The binder, an antibody Fv, covers a loop and adjoining helix near the N-terminus of the CRISPR-associated endoribonuclease Cas2 from Erysipelotrichaceae, along with parts of neighbouring loops. All structures and effects on binding here are computational predictions, with nothing measured.

Target: MRLMVAFDLPMVSKRDKRVYTKFRKFLMDDGFIMMQFSVYTRFCRNQADADKHIQRVKSNSPDTGNVRILSITEKQFEDMLLIVGTAIPTGREVDKKFTLVIE

Starting Fv: VH: QVQLVQSGGEVKKPGASVKVSCKASGYTSTDLDFSWVRQAPGQGLEWMGWIMTDLDMTKYAQKVQGRVSMTIDTHTSTANMELRSLRSDDTAVYYCAKAIYNDNDEDDAGVMGVWGQGTTVTVSS VL: DVVMTQSPLSLPVTLGQPASISCRSSQSLLYGNGNTYLSWFQQRPGQSPRRLIYKVSDRDSGVPDRFSGSGSGTDFTLKISRVEAEDVGVYYCMQAAGMRYTFGGGTKVEIK

Backbone model:
């Protein structure tokens, strides 16, 4: 099964930017991989593993913007359609010196 | 005393691309956060996207997603916006706007604190 | 995306009289950090936009104190206590509560 985390955070102040960076770092340290910008997924072995990581996301989510989490089956994840866009590396956030928008 | 000077106006045909530049001067910080905003003739302001150097991130408006690229040359303090696959409804004045932050206030909302003069892009057959 | 609706679309005013411009968001802009990222911009005829107010009520440097902003949640107001000739132009609200920003449709202020 997979967890999907989608979020939208304010990026106006320097504090807002630190909140975003901290949350992104938490997700990656907790084993989430970027599927597309602001959408992260994690493989979970079973429901107990999923429940553990749901609680960790709840505990580490900022209280600004919005953060959503959805549990799906591996079959639902594998059946996901790429309707619009080009092949983009998953699990990597483009950083530094240039900007590549994944969407 | 930050000033933004944009490149000159352009006339393009449908399907072409345009690149508008925006040079910042009178600024000594390496934090170069820009937004691009356009205004079609007789219409309101439309946000196109931002680029933030301290996060190495861009975000684009949904309407132009996939057709727009925003970059910054930090050596020259120059923001660039490229819009591809031009259509007649892309005819507009394109503005760059720069964030101006108060370094003593981490909650300062400096977004679009100073604006360039605008660059007219005309897309016609 | 958050839709920002301004009213009125056109506001004829008499010099020296107050003016009031309304901006409404399609969803609350109130977040847990206590900040509401709602700004007001002025565009005089033939000029680039200029930011007047940010965070609902904070005036930018050099903005006369006859301009004031107020509101919370979904409803926001820009007031001009005594309209001067130089205040002619179009006024826009903008939200920056998420990663994508949106402007209101604009309110044209004219002298009667």
């Amino acid at each position: 099964m997979r967890l999907m985390v989608a979020f939208d955070l304010p990026m106006v102040s320097k504090r807002d930017k630190r909140v975003y960076t901290k949350f992104r770092k938490f997700l990656m340290d907790d084993g989430f991989i970027m599927m597309q910008f602001s959408v992260y997924t994690r493989f979970c072995r079973n429901q107990a593993d999923a429940d553990k990581h749901i609680q960790r996301v709840k505990s580490n989510s900022p209280d600004t913007g919005n953060v959503r989490i959805l549990s799906i089956t591996e079959k639902q994840f594998e059946d996901m359609l790429l309707i619009v866009g080009t092949a983009i590396p998953t699990g990597r956030e483009v950083d530094k010196k240039f900007t590549l928008v994944i969407e | 005393q930050v000033q933004l000077v944009q490149s000159g106006g352009e006339v393009k045909k449908p399907g072409a691309s345009v690149k508008v530049s925006c040079k910042a001067s009178g600024y000594t910080s390496t934090d170069l956060d820009f937004s691009w905003v356009r205004q079609a003739p007789g219409q309101g302001l439309e946000w196109m996207g931002w680029i933030m150097t301290d996060l190495d991130m861009t975000k684009y408006a949904q309407k132009v997603q996939g057709r727009v690229s925003m970059t910054i040359d930090t050596h020259t303090s120059t923001a660039n916006m490229e819009l591809r696959s031009l259509r007649s409804d892309d005819t507009a004045v394109y503005y760059c706007a720069k964030a101006i932050y108060n370094d003593n206030d981490e909650d300062d909302a400096g977004v679009m604190g100073v604006w360039g003069q605008g660059t007219t892009v005309t897309v016609s057959s | 995306d958050v839709v920002m609706t301004q009213s009125p679309l056109s506001l004829p005013v008499t010099l020296g009289q107050p003016a009031s411009i309304s901006c409404r968001s399609s969803q609350s802009l109130l977040y847990g950090n206590g900040n509401t990222y709602l700004s007001w911009f002025q565009q005089r005829p033939g000029q680039s936009p200029r930011r007047l107010i940010y965070k609902v009520s904070d005036r930018d440097s050099g903005v006369p104190d006859r301009f004031s902003g107020s509101g919370s949640g979904t409803d926001f107001t820009l007031k001009i206590s005594r309209v001067e000739a130089e205040d002619v132009g179009v006024y826009y609200c903008m939200q920056a509560a998420g990663m994508r920003y949106t402007f209101g449709g604009g309110t044209k202020v004219e002298i009667k």

H: and L: mark the heavy and light chains, each numbered sequentially, and unprefixed residues belong to Cas2. Each step is built on and compared with the reference, the best design so far.

We begin with H:D103->T in CDR-H3, where the aspartate only grazes K14. This leaves a predicted binder about as good as before. Threonine grazes K14 too, so the charge probably contributes little. The aspartate stays.

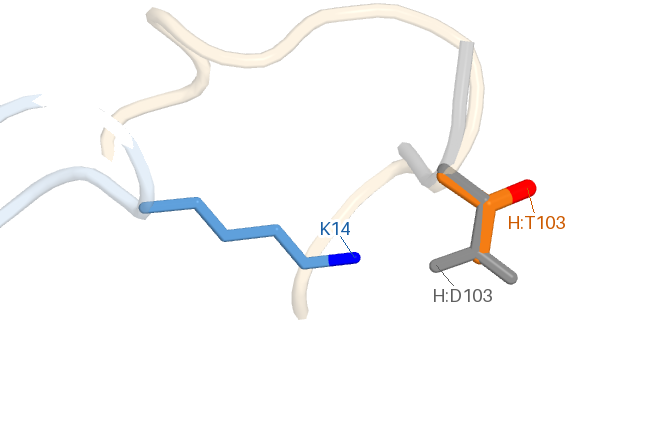
H:D103->T beside K14, with the old side chain gray, the new one orange and target residues blue. Only one of the repeated predictions is pictured each time, with dashes for its possible hydrogen bonds; only those that persist from model to model count as bonds in the text.

Next is H:E106->I + H:D108->Y + L:Y101->D. H:E106 salt-bridges R18 and makes backbone hydrogen bonds with K14 and R15. H:D108 brushes V12 and S13, while L:Y101, in CDR-L3, brushes M11 and V12. The combination appears severely detrimental to predicted binding and is dropped. The variant has no reliable docked position. Stripping acids from beside a basic helix is a plausible cause, but no single mutation can be blamed.

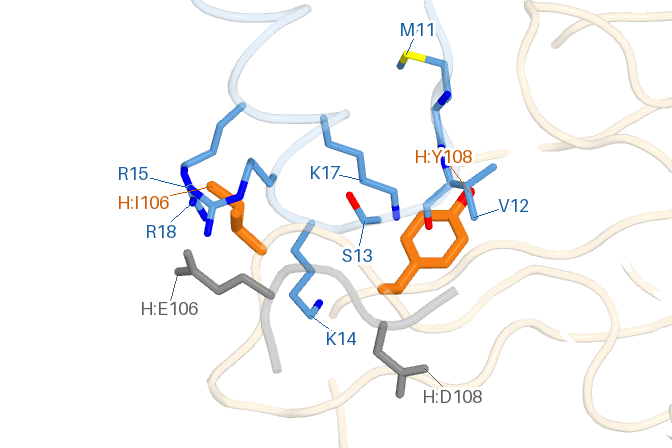
H:E106->I + H:D108->Y laid onto the earlier pose, near target residues including K14, R15 and R18.

H:M57->L changes a CDR-H2 methionine resting on M11, Y20 and F37. Relative to the reference, the modelled interaction is neither stronger nor weaker, so methionine remains. Leucine keeps Y20 and F37 and trades M11 for L100. Nearby backbone hydrogen bonds to R24 and L100 appear while some packing elsewhere goes, perhaps cancelling out.

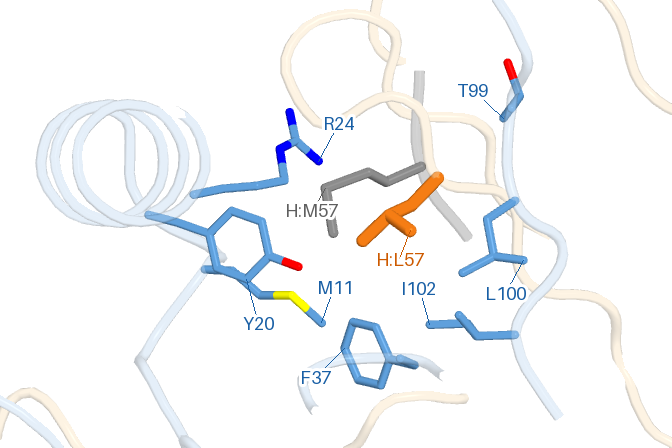
H:M57->L among M11, Y20, F37 and L100.

L:N33->S alters a CDR-L1 asparagine that hydrogen-bonds to D16 and lies against T64. It leaves the Fv a stronger predicted binder and becomes the reference. Serine hydrogen-bonds to D63 instead, suggesting that a short hydroxyl side chain fits better beside this loop.

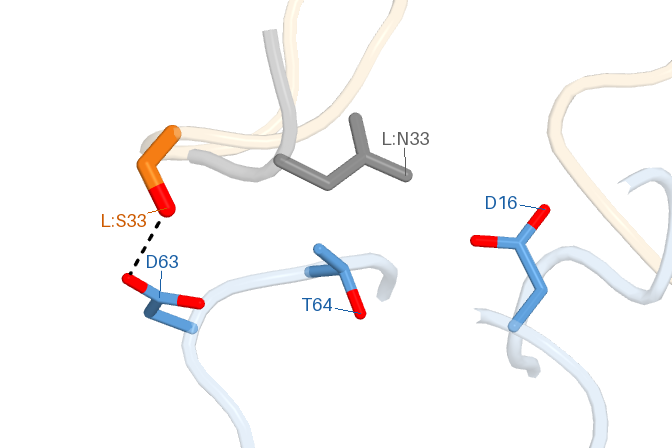
L:N33->S with D16, D63 and T64.

H:D107->N removes the charge from a CDR-H3 aspartate paired with R15. It appears inconsequential for computed binding and is not kept. Asparagine only skims S13 and R15, while H:Y101 picks up a hydrogen bond to K17.

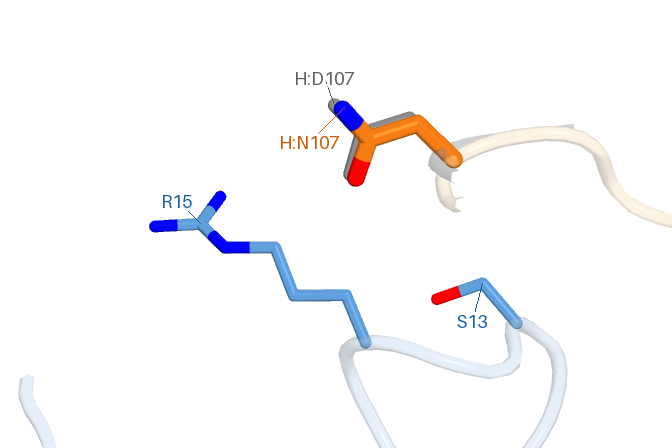
H:D107->N near S13 and R15.

H:D107->S replaces the same R15 partner with something smaller. The predicted interaction is about level with the reference, which stands. Serine also skims S13 and R15, H:Y101 again bonds to K17, and H:E106 settles against K14. Both substitutions suggest this salt bridge is dispensable, perhaps because water competes for the charges.

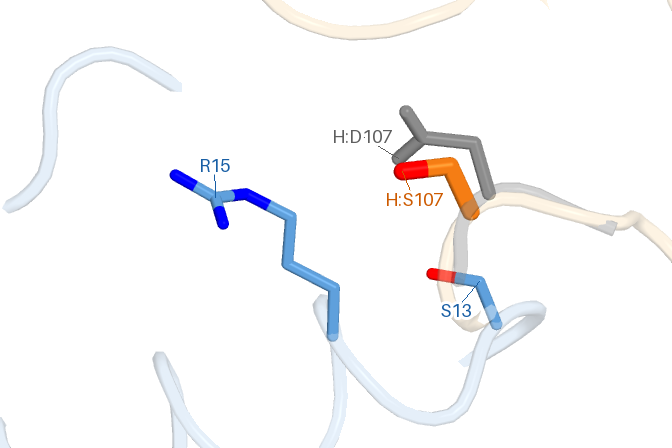
H:D107->S near S13 and R15.

H:D31->T changes a CDR-H1 aspartate that, in the current reference, only lightly meets K14. It leaves an equally good predicted binder and is set aside. Threonine makes a similarly faint contact with K17, so this position seems peripheral.

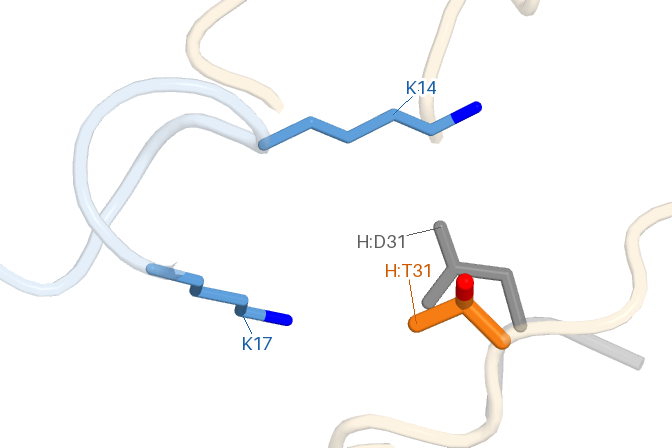
H:D31->T with K14 and K17.

H:T58->A trims a CDR-H2 residue with no persistent target contact. It appears to make no difference to modelled binding, and threonine stays. Alanine does not engage Cas2 either, which likely explains the tolerance.

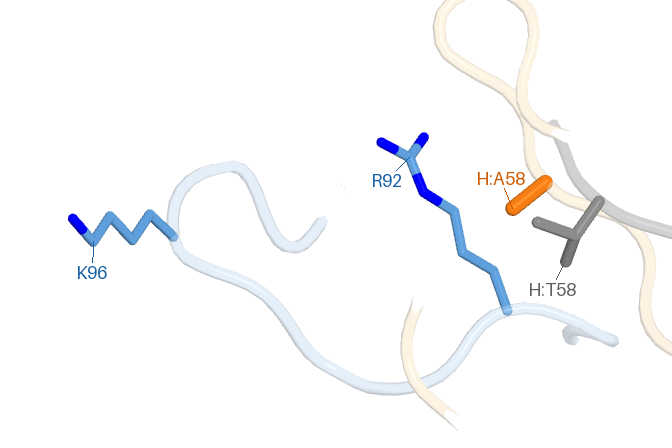
H:T58->A with R92 and K96.

L:A96->V enlarges a CDR-L3 alanine lying at the fringe of P10 and V12. Relative to the reference, it makes the predicted interaction weaker, and is rejected. Valine just reaches V12, and the pose moves. Despite new heavy-chain contacts with R15 and K17, the hydrogen bonds from L:S33 to D63 and L:M99 to D8 disappear. The branched side chain may disturb how the light chain sits.

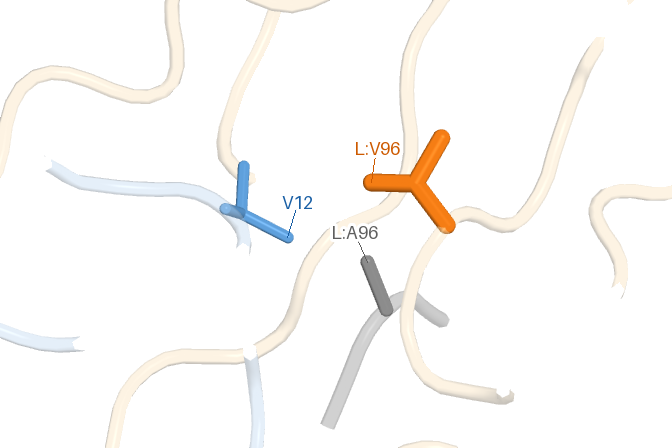
L:A96->V beside V12.

L:Y31->V replaces a CDR-L1 tyrosine leaning on G65. This leaves a weaker predicted binder, so it is discarded. Valine packs against P10 and L:M99 gains F7 and L9, but L:S33 loses its bond to D63, a possible source of the decline.

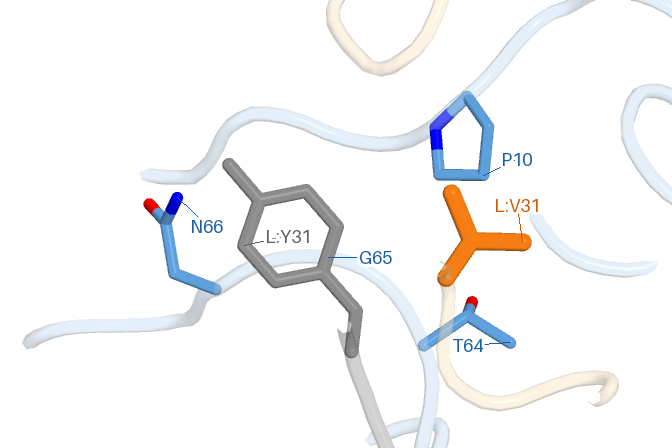
L:Y31->V with P10, T64, G65 and N66.

Then comes H:D54->E + H:M57->L + H:V111->P. In CDR-H2, H:D54 lies against and salt-bridges K17, and H:M57 covers M11, Y20 and F37. In CDR-H3, H:V111 rests on V12. The set appears beneficial to predicted binding and becomes the reference.

Glutamate only grazes K17, leucine holds Y20 and F37, and proline keeps V12. The pose shifts: H:E106 gives up its backbone bonds and swaps R18 for R15, H:D105 takes over R18, and H:Y101 bonds to K17. Proline might stiffen the loop helpfully, but the credit cannot be divided. The leucine alone was neutral on an earlier background.

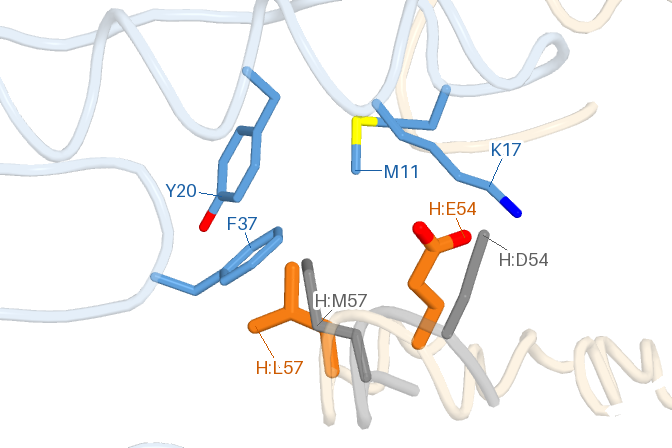
H:D54->E + H:M57->L with M11, K17, Y20 and F37.

L:G98->P changes a CDR-L3 glycine in marginal contact with D8 and L9. The computed interaction is no stronger or weaker than the reference's, and glycine stays. Proline nestles against D8, L9 and P10, but the pose moves, restoring the H:E106 bridge to R18 while costing some CDR-H2 packing on K17 and F37. Gains and losses may balance.

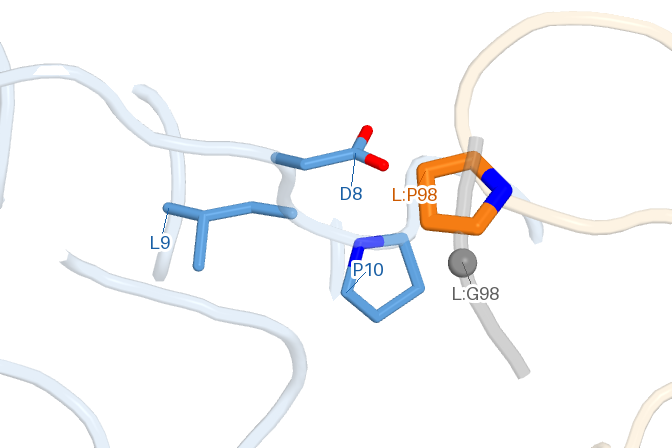
L:G98->P against D8, L9 and P10.

L:A97->F puts a ring on the neighbouring alanine, which brushes L9 and P10. It leaves the Fv a weaker predicted binder and is dropped. Phenylalanine makes only glancing contact with D8 and P10, while L:M99 loses its backbone bond to D8 and its packing on Y20. The bulk probably unseats that neighbour.

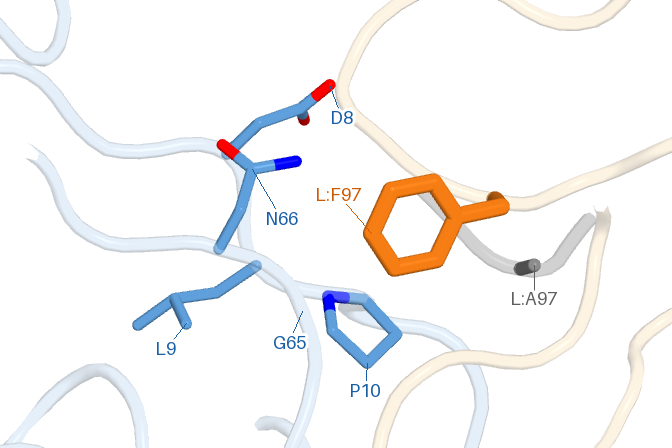
L:A97->F near D8, L9, P10, G65 and N66.

L:Y37->M replaces a CDR-L1 tyrosine that packs against P10, V12 and D16 and hydrogen-bonds to D16. It appears highly detrimental to predicted binding and is rejected. Methionine retains only V12, presumably because it offers neither a broad ring nor a hydrogen-bond donor.

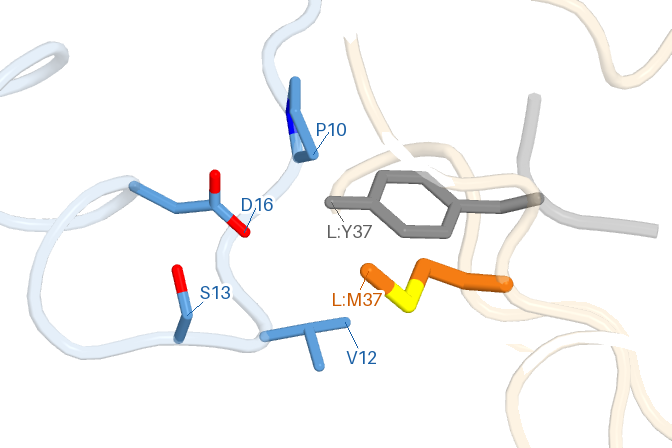
L:Y37->M with P10, V12, S13 and D16.

L:Y37->N tries a polar residue in the same spot among P10, V12 and D16. Relative to the reference, it makes the modelled interaction weaker, so tyrosine stays. Asparagine also keeps only V12 and is probably too short to reach D16. The contacts do not explain why methionine suffers more.

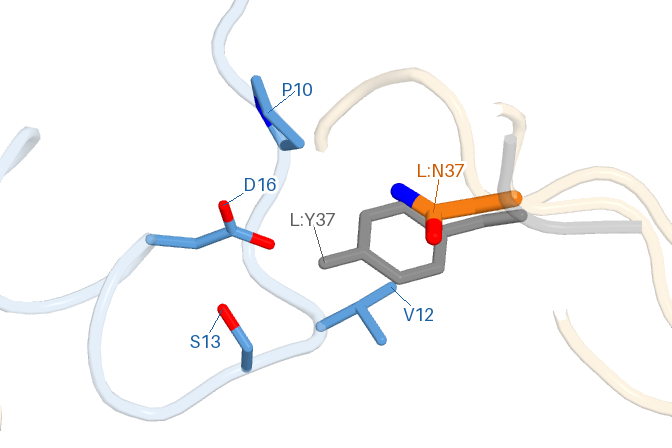
L:Y37->N with P10, V12, S13 and D16.

L:Y31->G removes the side chain resting on G65 altogether. It leaves a stronger predicted binder and becomes the reference. Glycine just brushes D63 and T64, and the pose shifts. H:E106 regains R18 and its backbone bond to K14, and H:D107 packs against R15, while H:D105 and H:D108 lose contacts. Since valine hurt here, smaller size alone seems an incomplete explanation. Glycine's backbone freedom may let CDR-L1 settle, although the two were tried on different backgrounds.

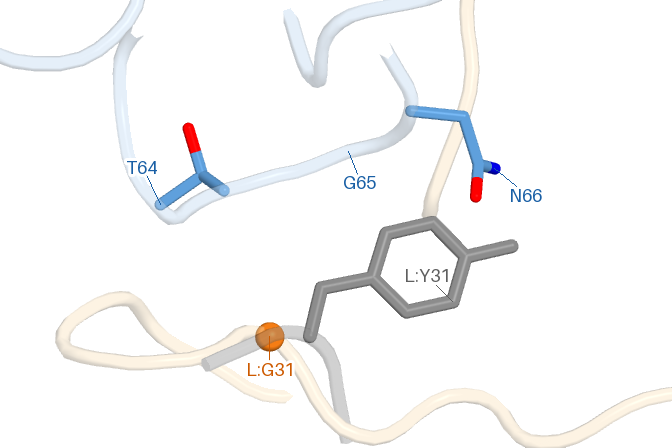
L:Y31->G near T64, G65 and N66.

The best design overall carries H:D54->E + H:M57->L + H:V111->P + L:Y31->G + L:N33->S. Its predicted binding is far better than the starting Fv's, with moderate confidence in the modelled interface.

Final Fv: VH: QVQLVQSGGEVKKPGASVKVSCKASGYTSTDLDFSWVRQAPGQGLEWMGWIMTELDLTKYAQKVQGRVSMTIDTHTSTANMELRSLRSDDTAVYYCAKAIYNDNDEDDAGPMGVWGQGTTVTVSS VL: DVVMTQSPLSLPVTLGQPASISCRSSQSLLGGSGNTYLSWFQQRPGQSPRRLIYKVSDRDSGVPDRFSGSGSGTDFTLKISRVEAEDVGVYYCMQAAGMRYTFGGGTKVEIK

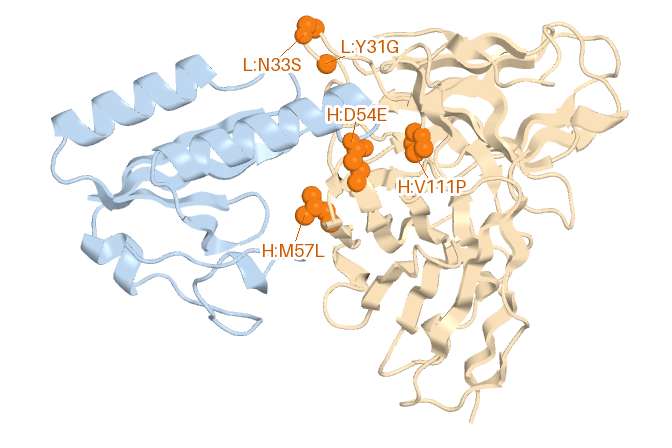
The final complex, with Cas2 pale blue, the Fv pale orange and side chains that differ from the start as orange spheres.

So what does this Cas2 surface want? The predictions most clearly favor tyrosine at L:37, with its ring over P10 and V12 and its hydroxyl at D16. Beside the D63 loop, they favor serine at L:33 and glycine at L:31.

The final model covers M11, Y20 and F37 with hydrophobic residues (H:W50, H:M52, H:L55, H:L57 and L:M99) and V12 with H:P111. It meets the basic helix with acids: H:D31 at K14, H:D33 and H:E54 at K17, and H:E106 at R15 and R18. Most of these were never tested singly, and the charges at H:31, H:103 and H:107 each looked optional.

The predictions argue against added bulk at L:96 or L:97, valine at L:31, methionine or asparagine at L:37, and the combination H:E106->I + H:D108->Y + L:Y101->D. Several weaker variants lost the L:S33 bond to D63 or the L:M99 backbone bond to D8, so both look worth preserving.